The target is a pyridine nucleotide-disulphide oxidoreductase dimerisation domain-containing protein from Actinomycetes, with this sequence: MFTTPELGRVGLSETEALHAGYGIRIATMPVSAIPRARTVGQLDGAWKAVVERGTDRILGAALHGRGSSEVIAVIHMAMLGDVPYQQLRDAVITHPTMAEGLQLLFSDAFLAP

The starting binder was an antibody Fv, its heavy and light chains each numbered sequentially: VH: EVQLQQSGPGLVKPSQTLSLTCAISGDSLSSRNNNWNWIRQSPSRGLEWLGRTFVGGRIYNDYAVSVKSRITINPDTSKNQFSLQLNSVTPEDTAVYYCARTQRSRSGLLYKPKEMVWGQGTMVTVSS VL: QAVVTQPASVSGSPGQSITISCTGTSSDARLLNYISWYQQHPGKAPKLIIYEVSKRPSGISYRFSGSKSGNTASLTISGLQAEDEANYYCSSYAGKISFGGGTKVTVL

Computed backbone of the complex, before any changes:
Amino acid sequence: MFTTPELGRVGLSETEALHAGYGIRIATMPVSAIPRARTVGQLDGAWKAVVERGTDRILGAALHGRGSSEVIAVIHMAMLGDVPYQQLRDAVITHPTMAEGLQLLFSDAFLAP
Amino acid sequence: EVQLQQSGPGLVKPSQTLSLTCAISGDSLSSRNNNWNWIRQSPSRGLEWLGRTFVGGRIYNDYAVSVKSRITINPDTSKNQFSLQLNSVTPEDTAVYYCARTQRSRSGLLYKPKEMVWGQGTMVTVSS
Amino acid sequence: QAVVTQPASVSGSPGQSITISCTGTSSDARLLNYISWYQQHPGKAPKLIIYEVSKRPSGISYRFSGSKSGNTASLTISGLQAEDEANYYCSSYAGKISFGGGTKVTVL
């Protein structure tokens, strides 16, 4: 039986942020990098986030994959709270969960310089 | 009323450094709404964006590829000014140089009309 | 290398409409989603007259309108007047600003 991966989106896309006059960094990560996705065998999708240079705030994200409609709420709340991406990178998020992937997404492995 | 006042020499010898300053009145250099740009114009090449500076929590600069190896833009928040330095100039750098403010979008989807504010322009000639 | 190109000149008679084109040099038409237009009279700084393809800043005459079709953006000046004689530049904006080569408008 096939499951259809969810899509969660908030804020500005890469193109929208550039047009709005922001300097940006892009984070991109395959869902297969997330331990929970591997445990349940649901590896389809990718997560993308847009980070503002000079302030480290999250400008937007698009998450495709298992649990994305729930995980996007964490990013949305971080944006409402004006929280820099480092707080998600450095948070101790419950393991194993899909939300744990936010630590990886904003790590040096997936957040481009 | 926001005004940008430029200063700096109008004649620079080849191989030297072109240096200009833009003083801001009626707005703050460190406003998170603004980008501070340098743009130049010559009869042969028209308008050319050189780069910008943004002062948030940290300084972020972005430069045109064509000049990236030679350009520096420096904000000075204590004087409410930003400067242009262009190293190793040649006669092809002869142009009218403008500073300009462009505005960034606020977070969310609401958007104020974009208005550029231009400095008065400084003619810089690169010649022996 | 130029990201957008413009004709060198366009002319028209008072009261008529003229159109200035701005064509992308790349096959990626998304570069034209955020075109701006500037008017520049001799000896003066450029003035923004259209942004985001078709939006006018406050204070810009309704005679100026912008549009886009495929890989070409257009500025239309209706009811052409002597004061419209100037250079017109399009620009694209995606992190960096790229200007077209400019179009001289002559009012006959």

The site centred on two stretches of the target. One ran from a helix bearing Leu18, His19 and Ala20 into a loop of Gly21, Tyr22 and Gly23. The other ran from Glu52, on a strand, through a loop spanning Arg53 to Arg57. At the start, the heavy and light chains shared the first stretch, while the heavy chain alone met the second. All structures and outcomes here were computed by modelling the complex and assessing its interface, and none was measured.

## Mutant 1: heavy 105 and light 34

The swaps were heavy Ser105→Pro / light Tyr34→His. The serine had hydrogen-bonded through its backbone to target Ala20 and Tyr22, and the tyrosine had rested against target Thr15 and His19.

Predicted binding was far weaker, and the starting design remained the running best. No reliable pose emerged. Proline lacks a backbone NH and histidine offers a smaller ring, so either could have been responsible.

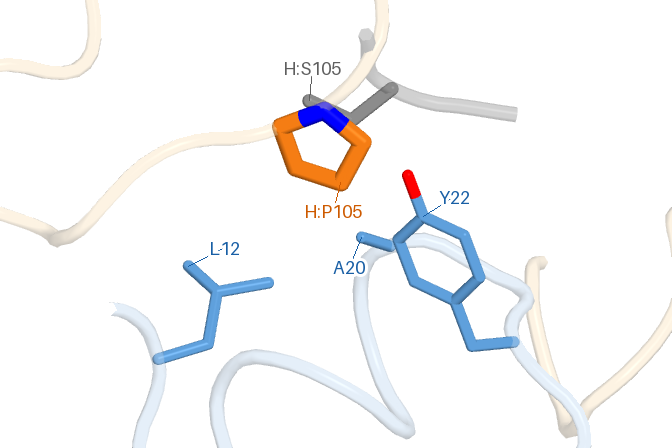
Heavy Ser105→Pro near target Leu12, Ala20 and Tyr22, with the old side chain gray, the new one orange and target residues blue. The close-ups each come from a single predicted structure, whose polar contacts are dashed; only those that persist from model to model count as bonds in the text.

## Mutant 2: heavy 35 and 106

In heavy Asn35→Lys / Arg106→Lys, the asparagine had bonded to the backbone of target Gly21, while the arginine had only grazed target Tyr22.

This mutant ranked far lower and was dropped. The model could not place it with confidence. A long lysine may have fitted poorly where the short amide had been, though neither swap was tested alone.

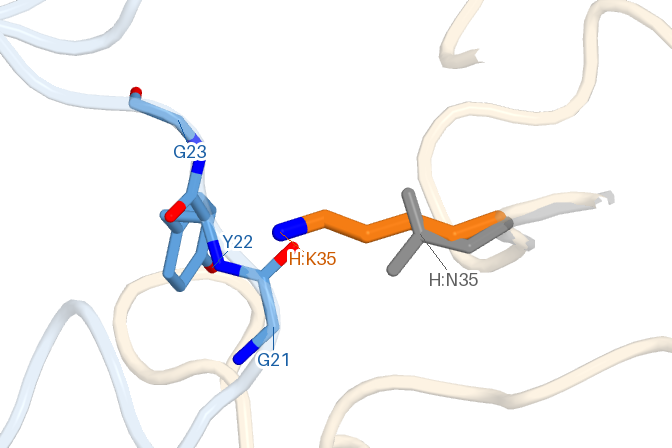
Heavy Asn35→Lys, laid onto the earlier pose, with target Gly21, Tyr22 and Gly23.

## Mutant 3: heavy 103 and 114

Next came heavy Gln103→Leu / Lys114→Gln. The glutamine had brushed target Ala20, and the lysine had donated a hydrogen bond to the backbone of target His19.

Predicted affinity fell steeply, and the pair was discarded. The pose was uncertain. Lysine suits the exposed carbonyls at a helix end, so its loss is one possible cause.

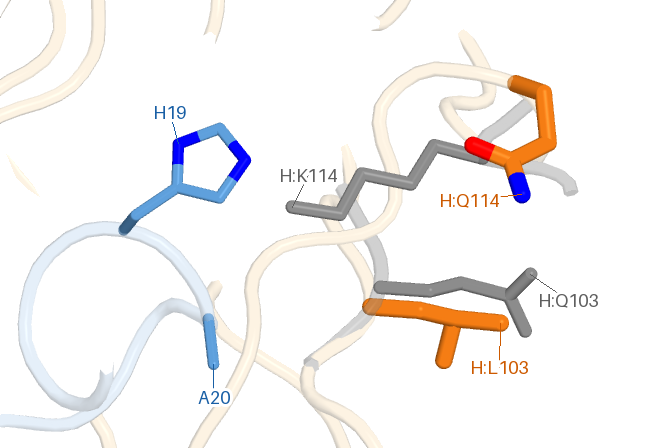
Heavy Gln103→Leu / Lys114→Gln, laid onto the earlier pose, with target His19 and Ala20.

## Mutant 4: heavy 58 and 111

This mutant carried heavy Arg58→Ser / Tyr111→Phe. The arginine had paired backbones with target Gly54 and formed a salt bridge with target Asp56. The tyrosine had made only marginal contact with target His19.

It ranked higher and became the running best. The serine gave up the salt bridge but kept the backbone pairing and added a hydrogen bond to the Gly54 backbone. Heavy Phe111 had no persistent contact, while heavy Phe54 gained packing on target Gly54 and heavy Leu110 on target His19. A small polar side chain may suit this loop, although the credit cannot be divided.

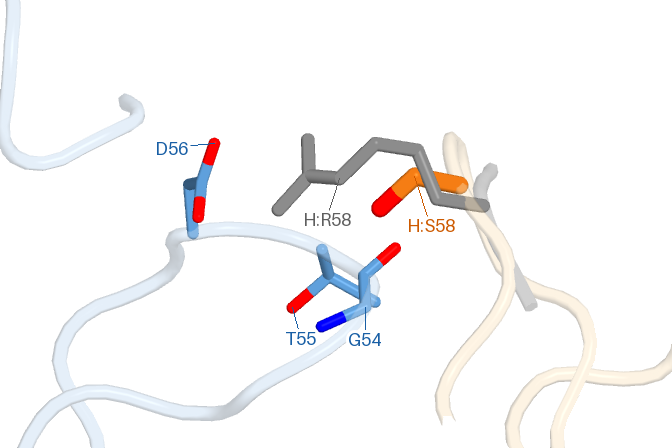
Heavy Arg58→Ser with target Gly54, Thr55 and Asp56.

## Mutant 5: heavy 54 and 102, light 30

The swaps were heavy Phe54→Leu / heavy Thr102→Leu / light Arg30→Gly. Only the phenylalanine had touched the target consistently, at Gly54 and Thr55.

Predicted affinity rose, and all three were carried forward. Heavy Leu54 kept the same packing, and the other two positions still had no lasting contact. The pose shifted: heavy Arg32 bonded to the backbones of target Thr55 and Asp82, and heavy Asn33 to target Arg57, while heavy Asn35 and Arg104 let go of the target Gly21 backbone. The gain may reflect this reseating, which cannot be traced to one swap.

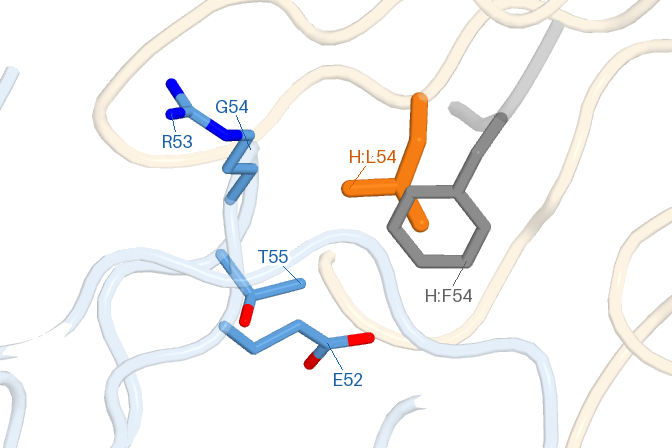
Heavy Phe54→Leu with target Glu52, Arg53, Gly54 and Thr55.

## Mutant 6: heavy 106

Heavy Arg106→Ile was made alone. In the running best, this arginine had lain against target Leu80 and bonded to the backbones of target Met79 and Leu80.

The swap was predicted to weaken binding greatly and was not kept. Isoleucine made no stable contact, and heavy Leu54 lost its packing on target Gly54. The position probably needed a long hydrogen-bond donor to reach those carbonyls.

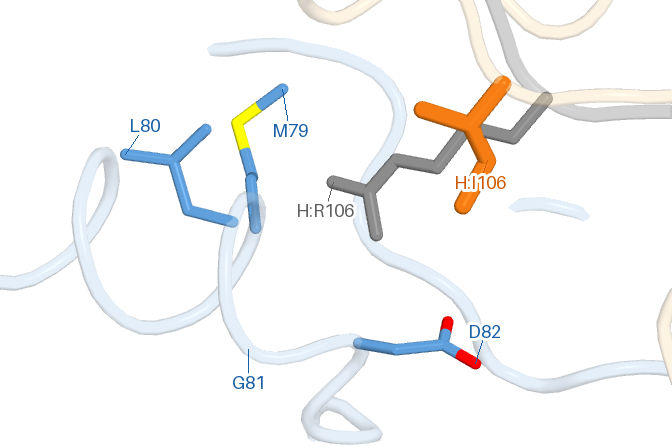
Heavy Arg106→Ile with target Met79, Leu80, Gly81 and Asp82.

## Mutant 7: heavy 57 and 110

In heavy Gly57→Asn / Leu110→Ile, the glycine had paired backbones with target Gly54, and the leucine had packed against target Leu12.

Predicted binding was stronger, making this the running best. Both contacts survived, and the asparagine also lay against target Asp56 and hydrogen-bonded to it. Heavy Gly56 and Ser58 each lost a bond to target Gly54, and heavy Arg32 lost its bond to target Asp82. An amide donor facing a carboxylate plausibly helped, though the isoleucine may also have contributed.

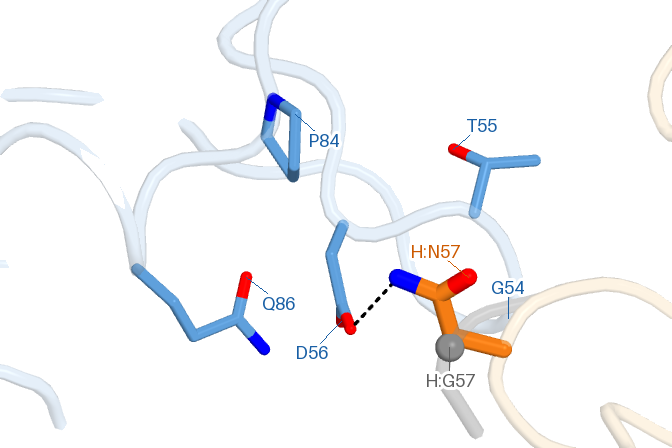
Heavy Gly57→Asn with target Gly54, Thr55, Asp56, Pro84 and Gln86.

## Mutant 8: heavy 56

Heavy Gly56→Gln put a side chain on a residue that had only skimmed target Gly54.

The mutant ranked far lower and was set aside. Glutamine packed on target Thr55, and new bonds appeared, including a salt bridge from heavy Arg106 to target Asp82. However, heavy Arg32 lost its packing on Thr55, and heavy Asn57 lost its bond to target Asp56. The loop may have needed glycine's small size or backbone freedom.

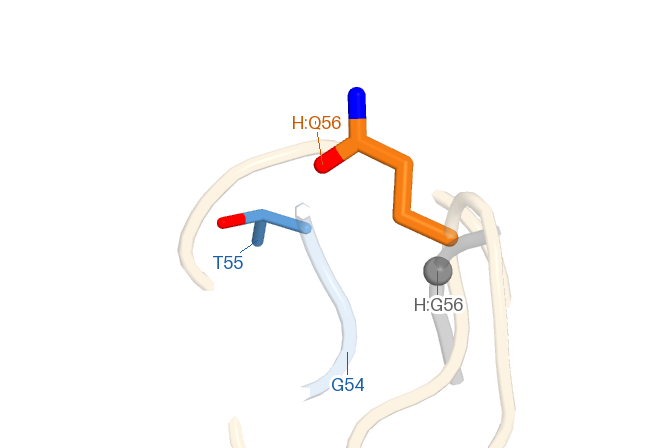
Heavy Gly56→Gln with target Gly54 and Thr55.

## Mutant 9: heavy 56 and 104

Heavy Gly56→Leu / Arg104→Lys altered the same glycine, along with an arginine that had formed a salt bridge with target Glu52 while sitting near the positive target Arg57.

Predicted affinity dropped sharply, leaving the running best unchanged. No dependable pose was found. The result fitted a need for glycine at heavy 56, but lysine's shorter reach could also have mattered.

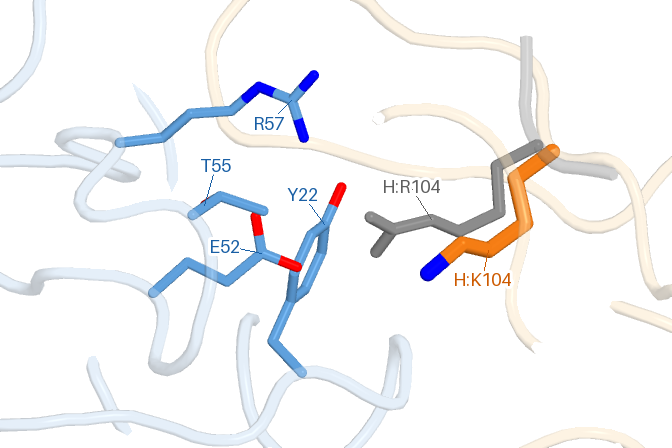
Heavy Arg104→Lys, laid onto the earlier pose, with target Tyr22, Glu52, Thr55 and Arg57.

## Mutant 10: heavy 57, 58 and 111

The swaps were heavy Asn57→Gly / Ser58→Glu / Phe111→Tyr. The asparagine and serine had both paired backbones with target Gly54, and the asparagine had also held target Asp56. The phenylalanine had by now packed on target Arg57 and bonded through its backbone to target Tyr22.

This combination ranked lower and was not adopted. Tyrosine preserved the phenylalanine's contacts, and the backbone pairings remained. Glycine lost the grip on Asp56, while glutamate, despite added contact with Gly54, brought a negative charge near that aspartate. Either change could explain the decline.

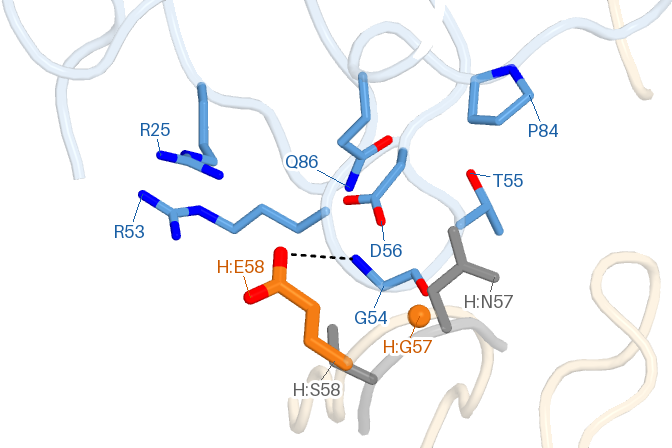
Heavy Asn57→Gly / Ser58→Glu with target Arg53, Gly54, Thr55 and Asp56 among the residues drawn.

## Mutant 11: heavy 57 and light 93

Heavy Asn57→Asp / light Tyr93→Glu replaced the partner of target Asp56 and a ring that had covered target Gly21.

Predicted binding was weaker, so neither swap was retained. The aspartate kept its backbone bond to target Gly54 but faced Asp56 with a like charge, and the glutamate scarcely reached the target. Light Asp28 and Leu31 gained contacts with target His19, but repulsion, lost ring packing or both seemed to outweigh them.

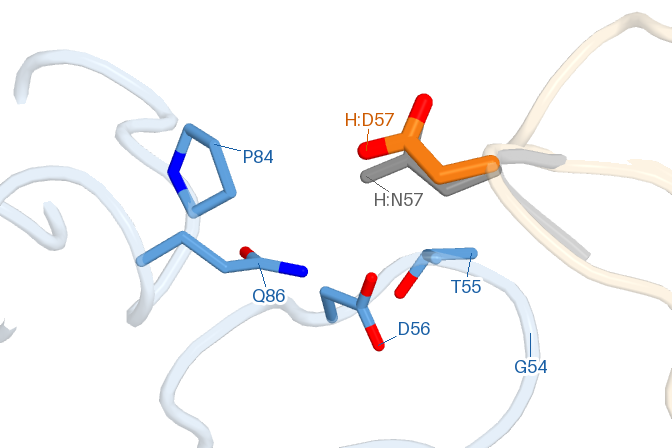
Heavy Asn57→Asp with target Gly54, Thr55, Asp56, Pro84 and Gln86.

## Mutant 12: light 94

Light Ala94→Tyr enlarged a residue that had lightly touched target Leu18, His19 and Gly21.

The swap was predicted to strengthen binding and joined the running best. The tyrosine packed against Leu18 and His19. Heavy Arg104 traded its salt bridge with target Glu52 for bonds to the backbones of target Ala20 and Gly21 and packing on target Tyr22, also moving away from target Arg57. The ring probably covered helix surface that alanine had left open.

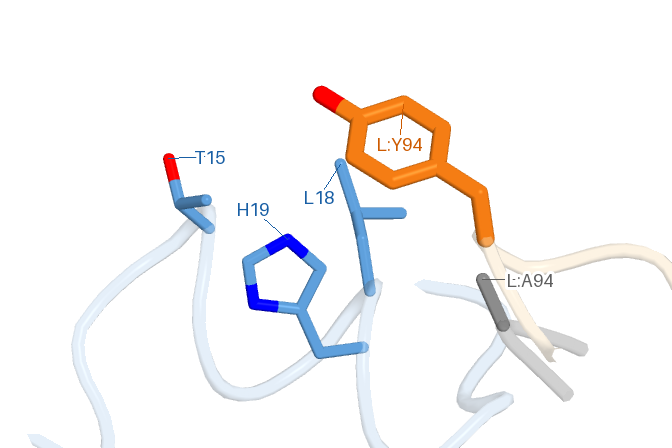
Light Ala94→Tyr with target Thr15, Leu18 and His19, the old binder laid onto the new pose.

## Mutant 13: light 95

Light Gly95→Glu changed the neighbouring residue, whose backbone had bonded to that of target Leu18.

Predicted affinity fell a long way, and the glycine stayed. Glutamate packed on target His19, but the backbone bond vanished and the pose moved. Heavy Leu54, Arg106 and Leu109 lost contacts with target Thr55, Asp82 and His76, respectively. Glycine had likely permitted a close approach that glutamate obstructed.

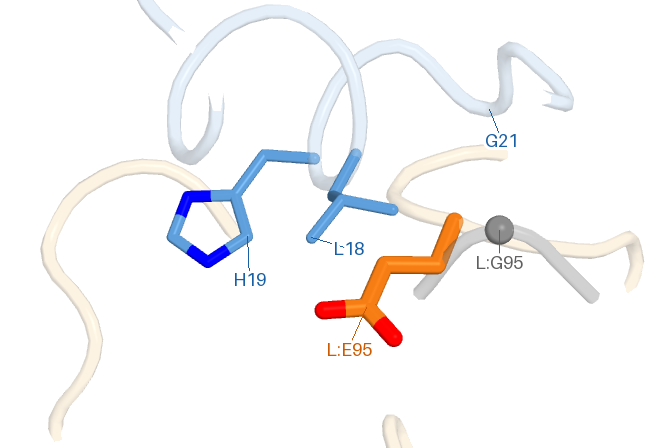
Light Gly95→Glu with target Leu18, His19 and Gly21, the old binder laid onto the new pose.

## Mutant 14: heavy 52 and 54, light 31

The swaps were heavy Arg52→Asp / heavy Leu54→Gln / light Leu31→Phe. The arginine had bonded to the backbone of target Gly21. The heavy leucine had packed on target Gly54 and Thr55, and the light leucine on target His19.

The mutant ranked far lower and was abandoned. Its pose could not be trusted. Aspartate cannot replace arginine as a donor to a carbonyl, but either leucine swap could also have hurt.

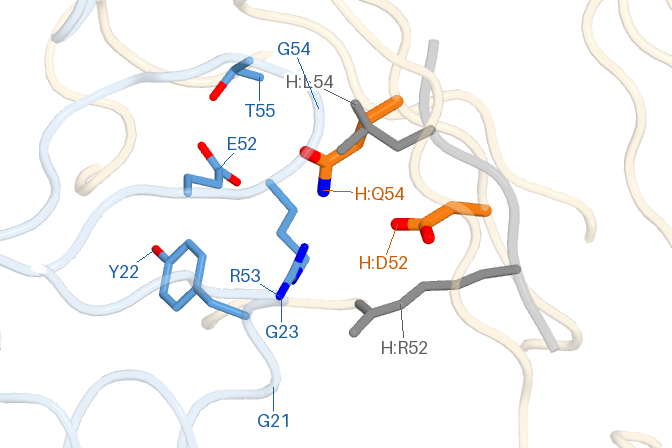
Heavy Arg52→Asp / Leu54→Gln with target Gly21 to Gly23 and Glu52 to Thr55.

## The overall best and the target's preferences

The overall best was mutant 12: VH: EVQLQQSGPGLVKPSQTLSLTCAISGDSLSSRNNNWNWIRQSPSRGLEWLGRTLVGNSIYNDYAVSVKSRITINPDTSKNQFSLQLNSVTPEDTAVYYCARLQRSRSGLIFKPKEMVWGQGTMVTVSS VL: QAVVTQPASVSGSPGQSITISCTGTSSDAGLLNYISWYQQHPGKAPKLIIYEVSKRPSGISYRFSGSKSGNTASLTISGLQAEDEANYYCSSYYGKISFGGGTKVTVL

It combined heavy Phe54→Leu / Gly57→Asn / Ser at 58 in place of Arg / Thr102→Leu / Leu110→Ile / Tyr111→Phe with light Arg30→Gly / Ala94→Tyr. It ranked far higher than the start, with a confidently predicted interface.

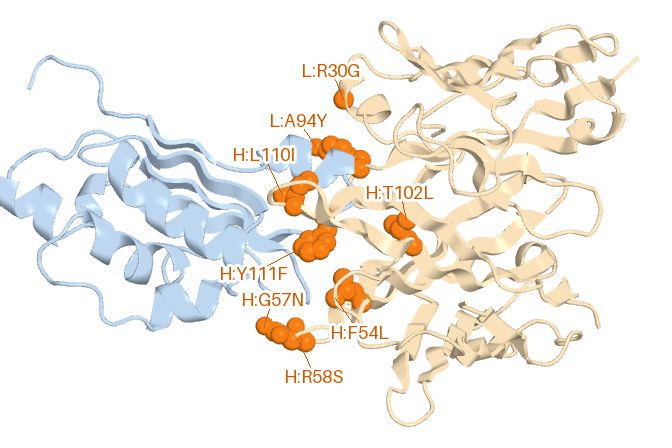
The whole final complex, with the target pale blue, the binder pale orange and side chains that differ from the start as orange spheres.

Around target Leu18 to Gly21, the predictions favored aromatic cover from light Tyr34, Tyr93 and Tyr94, with heavy Arg52 and Arg104 donating hydrogen bonds to the backbone. Along target Gly54 to Asp56, they favored backbone pairing through the neutral, polar heavy Asn57 and Ser58, with heavy Leu54 packed alongside. Heavy Arg106 supplied a long, positive side chain for target Asp82, and heavy Leu109 and Ile110 supplied hydrophobic contact with target His76, Met79, Leu80 and Leu12.

Single swaps gave the clearest guidance, favoring tyrosine at light 94, arginine at heavy 106, and glycine at both heavy 56 and light 95. Combined swaps suggested, less firmly, avoiding acidic side chains near target Asp56 and preserving the donors that met the target's backbone.